Researcher: What surface does the binder cover on this target, a GNAT acetyltransferase domain-containing protein from Chitinophaga?

Modeller: It covers a largely nonpolar patch formed by a helix, nearby loops and several strands, and extends onto charged loops. All structures and binding outcomes here are computed, with no experiments behind them.

Researcher: The target sequence is: MQTSRLHLIFCKLEYFEALLHGPQHLAELLAIKIPEHWPPYTELVLVAYDKLRNHPELDGWFFYLVVHKTDRTLIGTGGFKSLPDANGVVEVGYEVQEDYREQGYGTELLEALIDYAFAHAAVTEVIAHTLEEYNATVKVLQKCGLTFAGSMPTDDEPLWRWSLRREVYERKVITQTEKILS

The starting minibinder, 69 residues long, is: DEREELARAIRRFGREAGELAGQRILVRDFKDDLRRRLDRVAPDDPELHREFRRAVREVARAMARAGRR

Co-folded model of the target and the binder:
Amino acid sequence: MQTSRLHLIFCKLEYFEALLHGPQHLAELLAIKIPEHWPPYTELVLVAYDKLRNHPELDGWFFYLVVHKTDRTLIGTGGFKSLPDANGVVEVGYEVQEDYREQGYGTELLEALIDYAFAHAAVTEVIAHTLEEYNATVKVLQKCGLTFAGSMPTDDEPLWRWSLRREVYERKVITQTEKILS
Amino acid sequence: DEREELARAIRRFGREAGELAGQRILVRDFKDDLRRRLDRVAPDDPELHREFRRAVREVARAMARAGRR
Repeated sequence: MQTSRLHLIFCKLEYFEALLHGPQHLAELLAIKIPEHWPPYTELVLVAYDKLRNHPELDGWFFYLVVHKTDRTLIGTGGFKSLPDANGVVEVGYEVQEDYREQGYGTELLEALIDYAFAHAAVTEVIAHTLEEYNATVKVLQKCGLTFAGSMPTDDEPLWRWSLRREVYERKVITQTEKILS
Repeated sequence: DEREELARAIRRFGREAGELAGQRILVRDFKDDLRRRLDRVAPDDPELHREFRRAVREVARAMARAGRR
């Protein structure tokens, strides 16, 4: 996946394997710079690797490395919790590292993920979950057209649910196309 | 042994909360793995379940602090 400033690279098994040998191996493989404190520790990477290895159907529907094209630097991550469920619902998430926040990258990468999801006919709805807090992430979700869909009662941490349905997405895409062509 | 490995993983998860704050996608998968292991390995260990919930809260608080910037 490409945007004007970003390259979203699906983290396939080969990339997870490189990362498990150390971030410098992934940096060499992709010819990029990786932040000193990423990933925080190997066990997180191993769990993600094992998930993809055991579920090859997650190809395209899991973890993406977000590379800044000009800086050749890993600036964040994004992707999907899993493939679309029986109702066509997919959950999306993203992270942008601190030095790159407040520059439109969150919106740019989330729009790319949403476009990817709705390019698949089975997808009827894109959702996200956030902490119950008004922050930059909520603003990015709203800019991308997601609207508040309620609180998620969990035993661990209460979350807000955000939703974008296909029909709403398609209306926005039509409107944006008309503006460009006018 | 497996129970002890899980307890160590849970405690580390809570201790590393600040380092995990910017890694929500990886953290979510890791948390789900810990929960599955907890339910399988120690379903009747209320102390370990309490430790897990405490660790999750610490990570969530760290994420909230990081997200305010």

In the first design, how does I25->Y compare with the starting binder?

Modeller: It is predicted to bind worse. Binder I25, in helix 2, lies against target F63, T77, G78, G93 and Y94. Tyrosine shifts toward G79 and F80 and hydrogen-bonds to the F80 backbone, but leaves T77, G78 and Y94. That bond may not repay the cost of burying a hydroxyl.

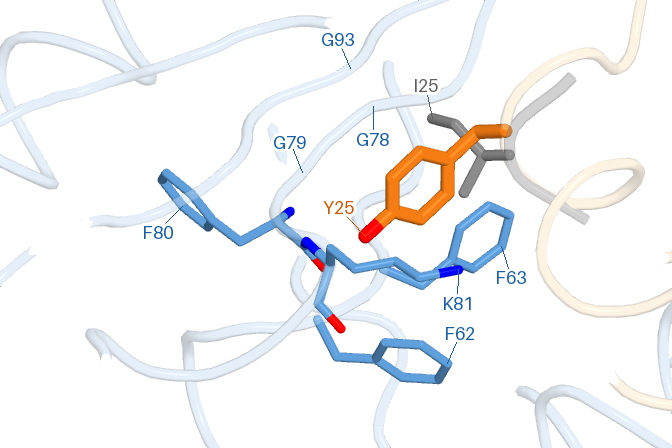
The I25->Y site with target F63, G79, F80 and G93, showing the old side chain in gray, the new one in orange and target residues in blue. Only one of the repeated predictions is pictured each time, with dashes for its possible hydrogen bonds; the discussion ignores those that don't recur across predictions.

Researcher: Is L20->I/F52->V/A64->E/R68->E likely to make the binder stickier?

Modeller: No, it is predicted to be far less sticky. In helix 3, binder R68 loses its salt bridge to target E133, and both new glutamates sit near that acid, which suggests repulsion. Binder I20, in helix 1, keeps target Y41 and L44 but loses P40, while V52 gives up a marginal touch on target D156. No single change can be blamed.

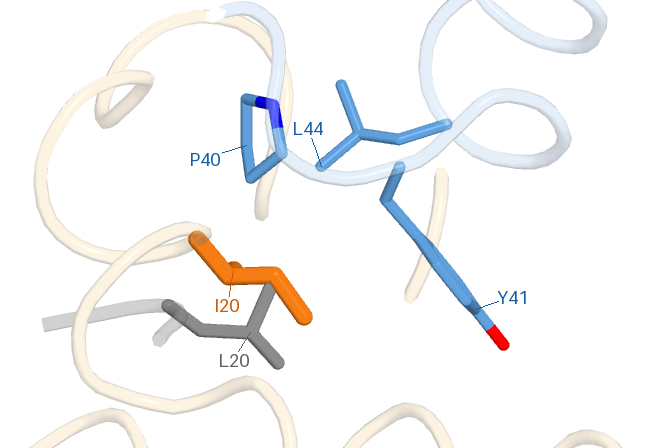
L20->I beside target P40, Y41 and L44.

Researcher: Tell me if D33->Q compromises binding.

Modeller: Yes, predicted binding is compromised. Both side chains rest on target V47 from helix 2, and binder R24 even gains a salt bridge to target E95, so the contacts don't explain the loss.

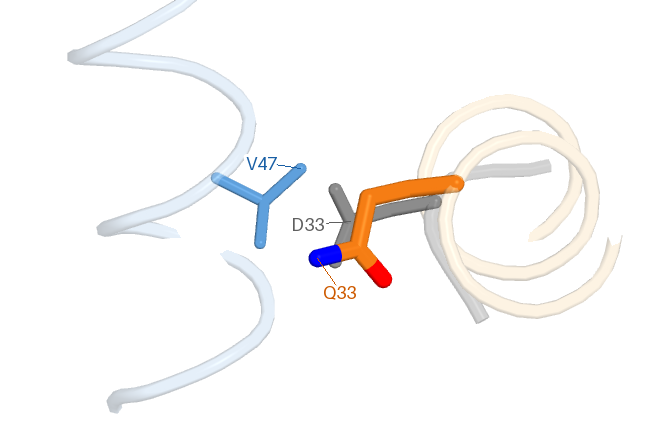
D33->Q beside target V47.

Researcher: What does Q23->H do to binding?

Modeller: It strengthens predicted binding, and this design becomes the current lead. In the loop before helix 2, binder Q23 hydrogen-bonds to target W38 and lies against W38 and P40. Histidine drops the bond but keeps both neighbours, and its flat ring may suit their rings better. Binder R24 also trades a backbone hydrogen bond to target E95 for a salt bridge.

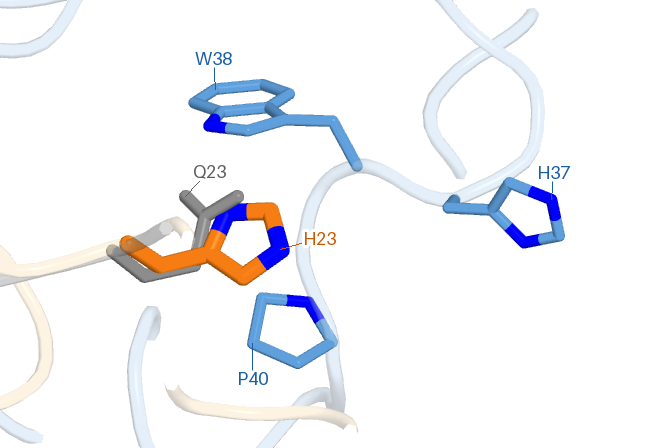
Q23->H with target H37, W38 and P40.

Researcher: What's the verdict on R24->L?

Modeller: Unfavorable, with much weaker predicted binding. At the start of helix 2, binder R24 pairs with target E95 and hydrogen-bonds to T137 and the Y94 backbone. Leucine can do none of this and moves against target H129 and T130, while binder H23 loses target W38 and P40. The arginine probably anchors this turn.

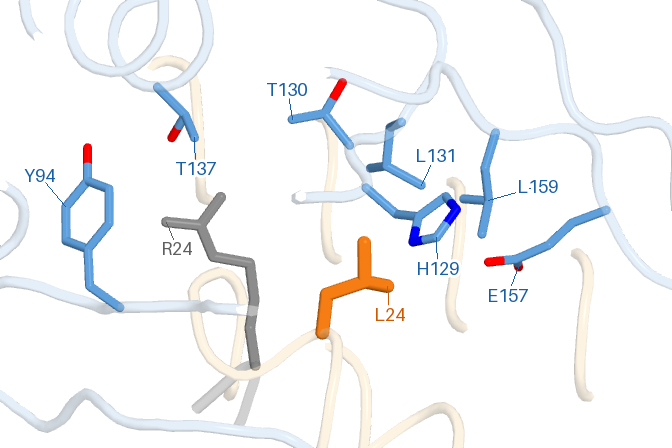
R24->L with target Y94, H129, T130 and T137.

Researcher: What happens to affinity with I25->F?

Modeller: Predicted affinity holds steady, so the current lead keeps isoleucine. The ring retains target F63 and G93, loses Y94, and adds F62 and the G78 to F80 stretch. The site seems to have room for a ring without rewarding it, which points to the hydroxyl as tyrosine's problem, though that comparison predates H23.

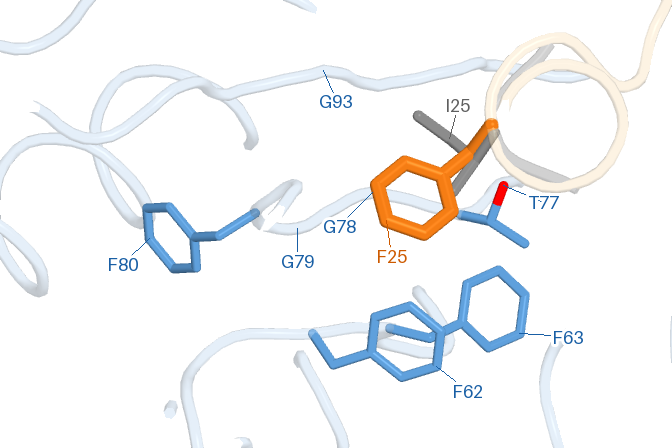
I25->F with target F62, F63, G78, G79, F80 and G93.

Researcher: How does R28->A/D32->E/A64->G/R69->E compare with the current lead?

Modeller: It is expected to bind worse. Three salt bridges go: binder R28 with target E91, binder D32 with target K81, and the binder's terminal R69 with target E98. Binder R24 also loses its bond to the target Y94 backbone, and glycine may loosen helix 3. These effects can't be separated here.

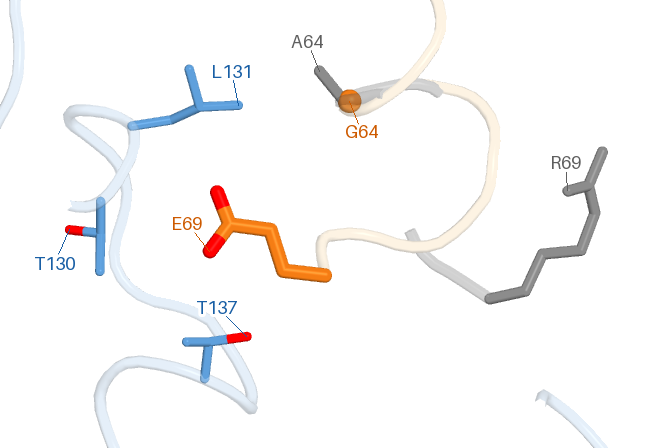
R69->E and A64->G, with the old binder laid onto the new pose, near target T130, L131 and T137.

Researcher: Is R12->E/I25->Q/D29->N/R68->K likely to make it stickier?

Modeller: No, likely less sticky. Binder E12 still touches target Y41. Binder Q25 bonds to the target G78 backbone, but brings a polar group into nonpolar surroundings. Binder N29 reduces a salt bridge with target K51 to a hydrogen bond, and binder K68 fails to hold target E133. Any of these could contribute.

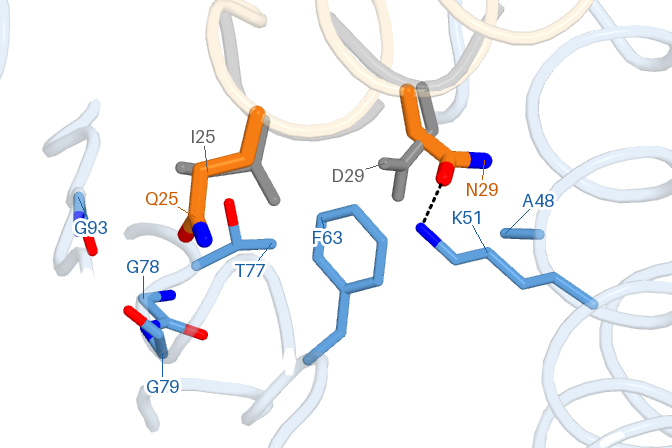
I25->Q and D29->N with target K51, F63, G78 and G93.

Researcher: Tell me if R28->A on its own compromises binding.

Modeller: It doesn't. Predicted binding strengthens, making this the current lead. Alanine in helix 2 gives up both the salt bridge to target E91 and the contact with target K81. Meanwhile binder H23 bonds to the target H37 backbone, and binder L26 replaces L20 against target P40. Removing a positive charge beside K81 may let the binder settle better. The earlier loss with R28->A therefore probably involves the accompanying changes.

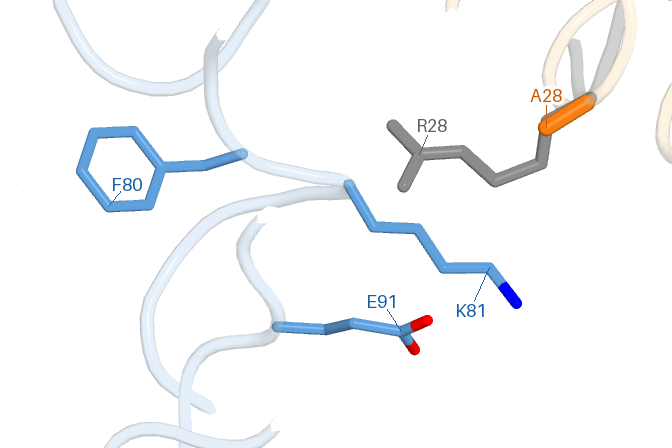
R28->A with target F80, K81 and E91.

Researcher: What does I25->Y/R53->H/A64->G/R69->S do to binding?

Modeller: It greatly weakens predicted binding. Binder Y25 bonds to the backbone of target F62 and F80, again leaving T77, G78 and Y94. Binder H53 only grazes target D155, where arginine made steady contact, and positions 64 and 69 have little contact before or after. The newly gained H23 and L26 contacts vanish too. This fits tyrosine's earlier result without isolating it.

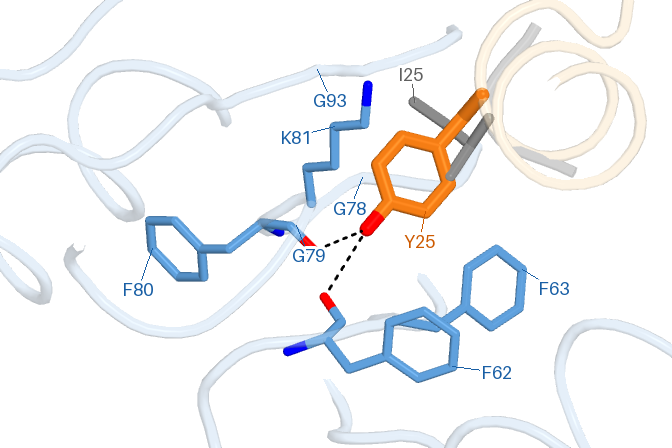
I25->Y with target F62, F63, G79, F80 and G93.

Researcher: What's the verdict on F30->L?

Modeller: Strongly unfavorable for predicted binding. Binder F30, in helix 2, covers E43, L44 and V47 on the target helix. Leucine keeps the first two and touches Y41, but loses V47. A broad ring probably spans this surface better.

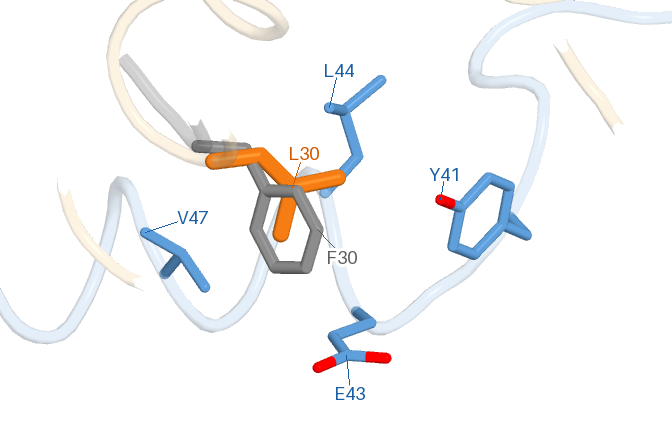
F30->L with target Y41, E43, L44 and V47.

Researcher: What happens to affinity with D33->V?

Modeller: Predicted affinity falls sharply. Valine still touches target V47, so that contact offers no explanation. Binder H23, I25 and L26 shift their contacts, and valine is a poor helix former, but that would not account for the loss with glutamine. Aspartate outperforms both for unclear reasons.

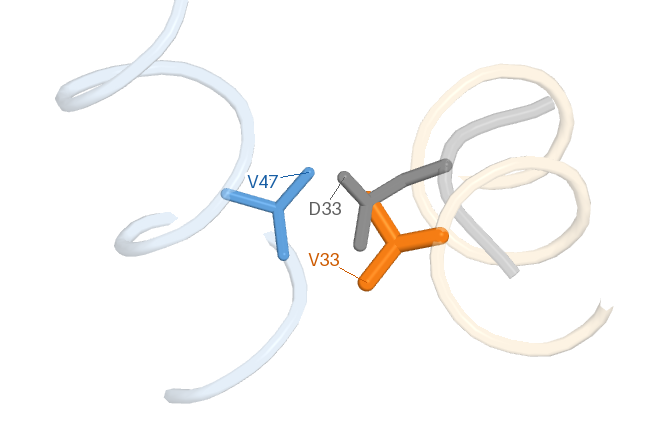
D33->V beside target V47.

Researcher: How does E16->D compare with the current lead?

Modeller: It is predicted to bind worse. Either acid touches target Y41 from helix 1, but binder H23 loses the target H37 backbone and binder L26 loses target P40. The shorter side chain may subtly alter how the binder sits.

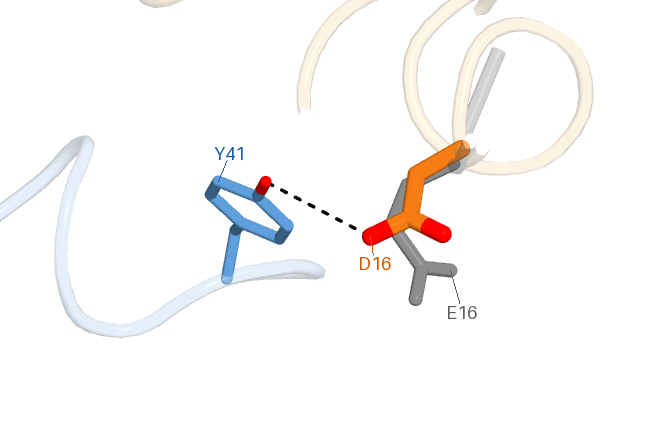
E16->D beside target Y41.

Researcher: Is L26->M likely to make it stickier?

Modeller: No, it is modelled as less sticky. Binder L26, in helix 2, nestles among target P40, L44 and F63. Methionine keeps L44 and F63 and reaches W38 and V45, but loses P40. Leucine's branched, less flexible side chain may fit more snugly.

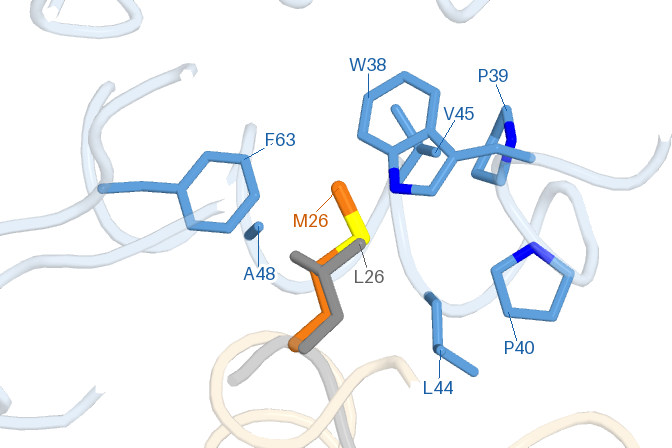
L26->M with target W38, P40, L44, V45 and F63.

Researcher: Tell me if D29->T/F30->Y/V41->L/G67->D compromises binding.

Modeller: It doesn't. Predicted binding strengthens, and this becomes the current lead. Binder T29 gives up the salt bridge to target K51 but lies against V47, K51 and F62. Binder Y30 preserves the ring's coverage of target E43, L44 and V47. Binder D67 adds a hydrogen bond to target T137, while position 41 makes no steady contact either way. Binder I25 also gains target F62, G79 and F80 while losing G93. The credit belongs to the set.

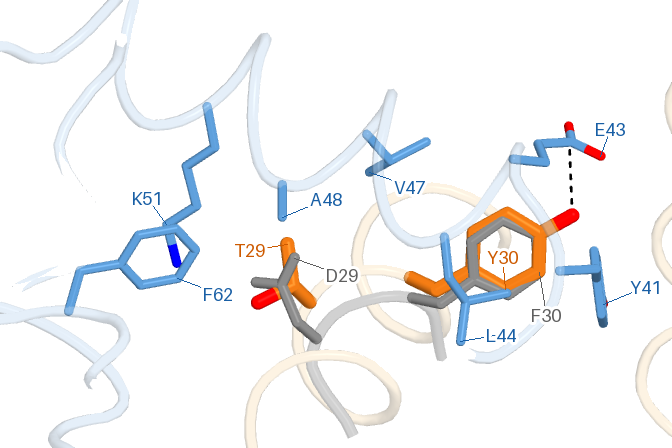
F30->Y and D29->T with target E43, L44, V47, K51 and F62.

Researcher: Which design is best overall?

Modeller: That one, which carries Q23->H/R28->A/D29->T/F30->Y/V41->L/G67->D. It is predicted to bind far better than the start, with a confidently modelled interface.

Its sequence is: DEREELARAIRRFGREAGELAGHRILVATYKDDLRRRLDRLAPDDPELHREFRRAVREVARAMARADRR

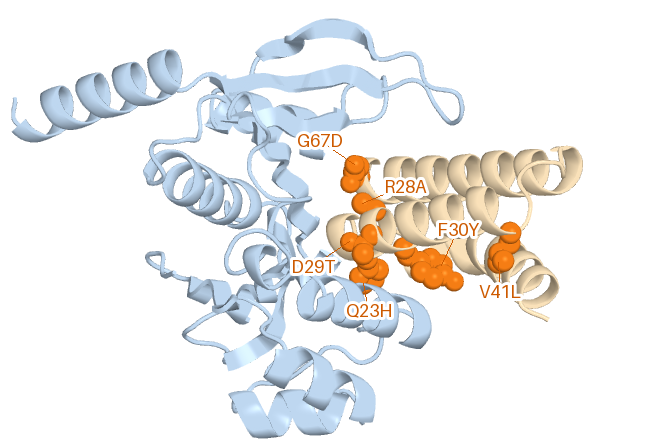
The final complex, with the target in pale blue, the binder in pale orange and side chains that differ from the start as orange spheres.

Researcher: So what does this target want from a binder?

Modeller: The predictions favor a nonpolar core on helix 2: isoleucine or phenylalanine at binder position 25 against target F63 and the glycine-rich strands, leucine at 26 by target P40 and F63, and an aromatic ring at 30 across target L44 and V47. Around it, they favor binder H23 against target W38 and P40, R24 near target Y94 and E95, alanine at 28, and retaining E16 and D33. Binder T29, D67 and the R68 salt bridge to target E133 have support only from combined changes.

They disfavor polar groups at 25, leucine at 24 or 30, methionine at 26 and, less certainly, acids facing target E133. An extra hydrogen bond or salt bridge does not by itself improve predicted binding.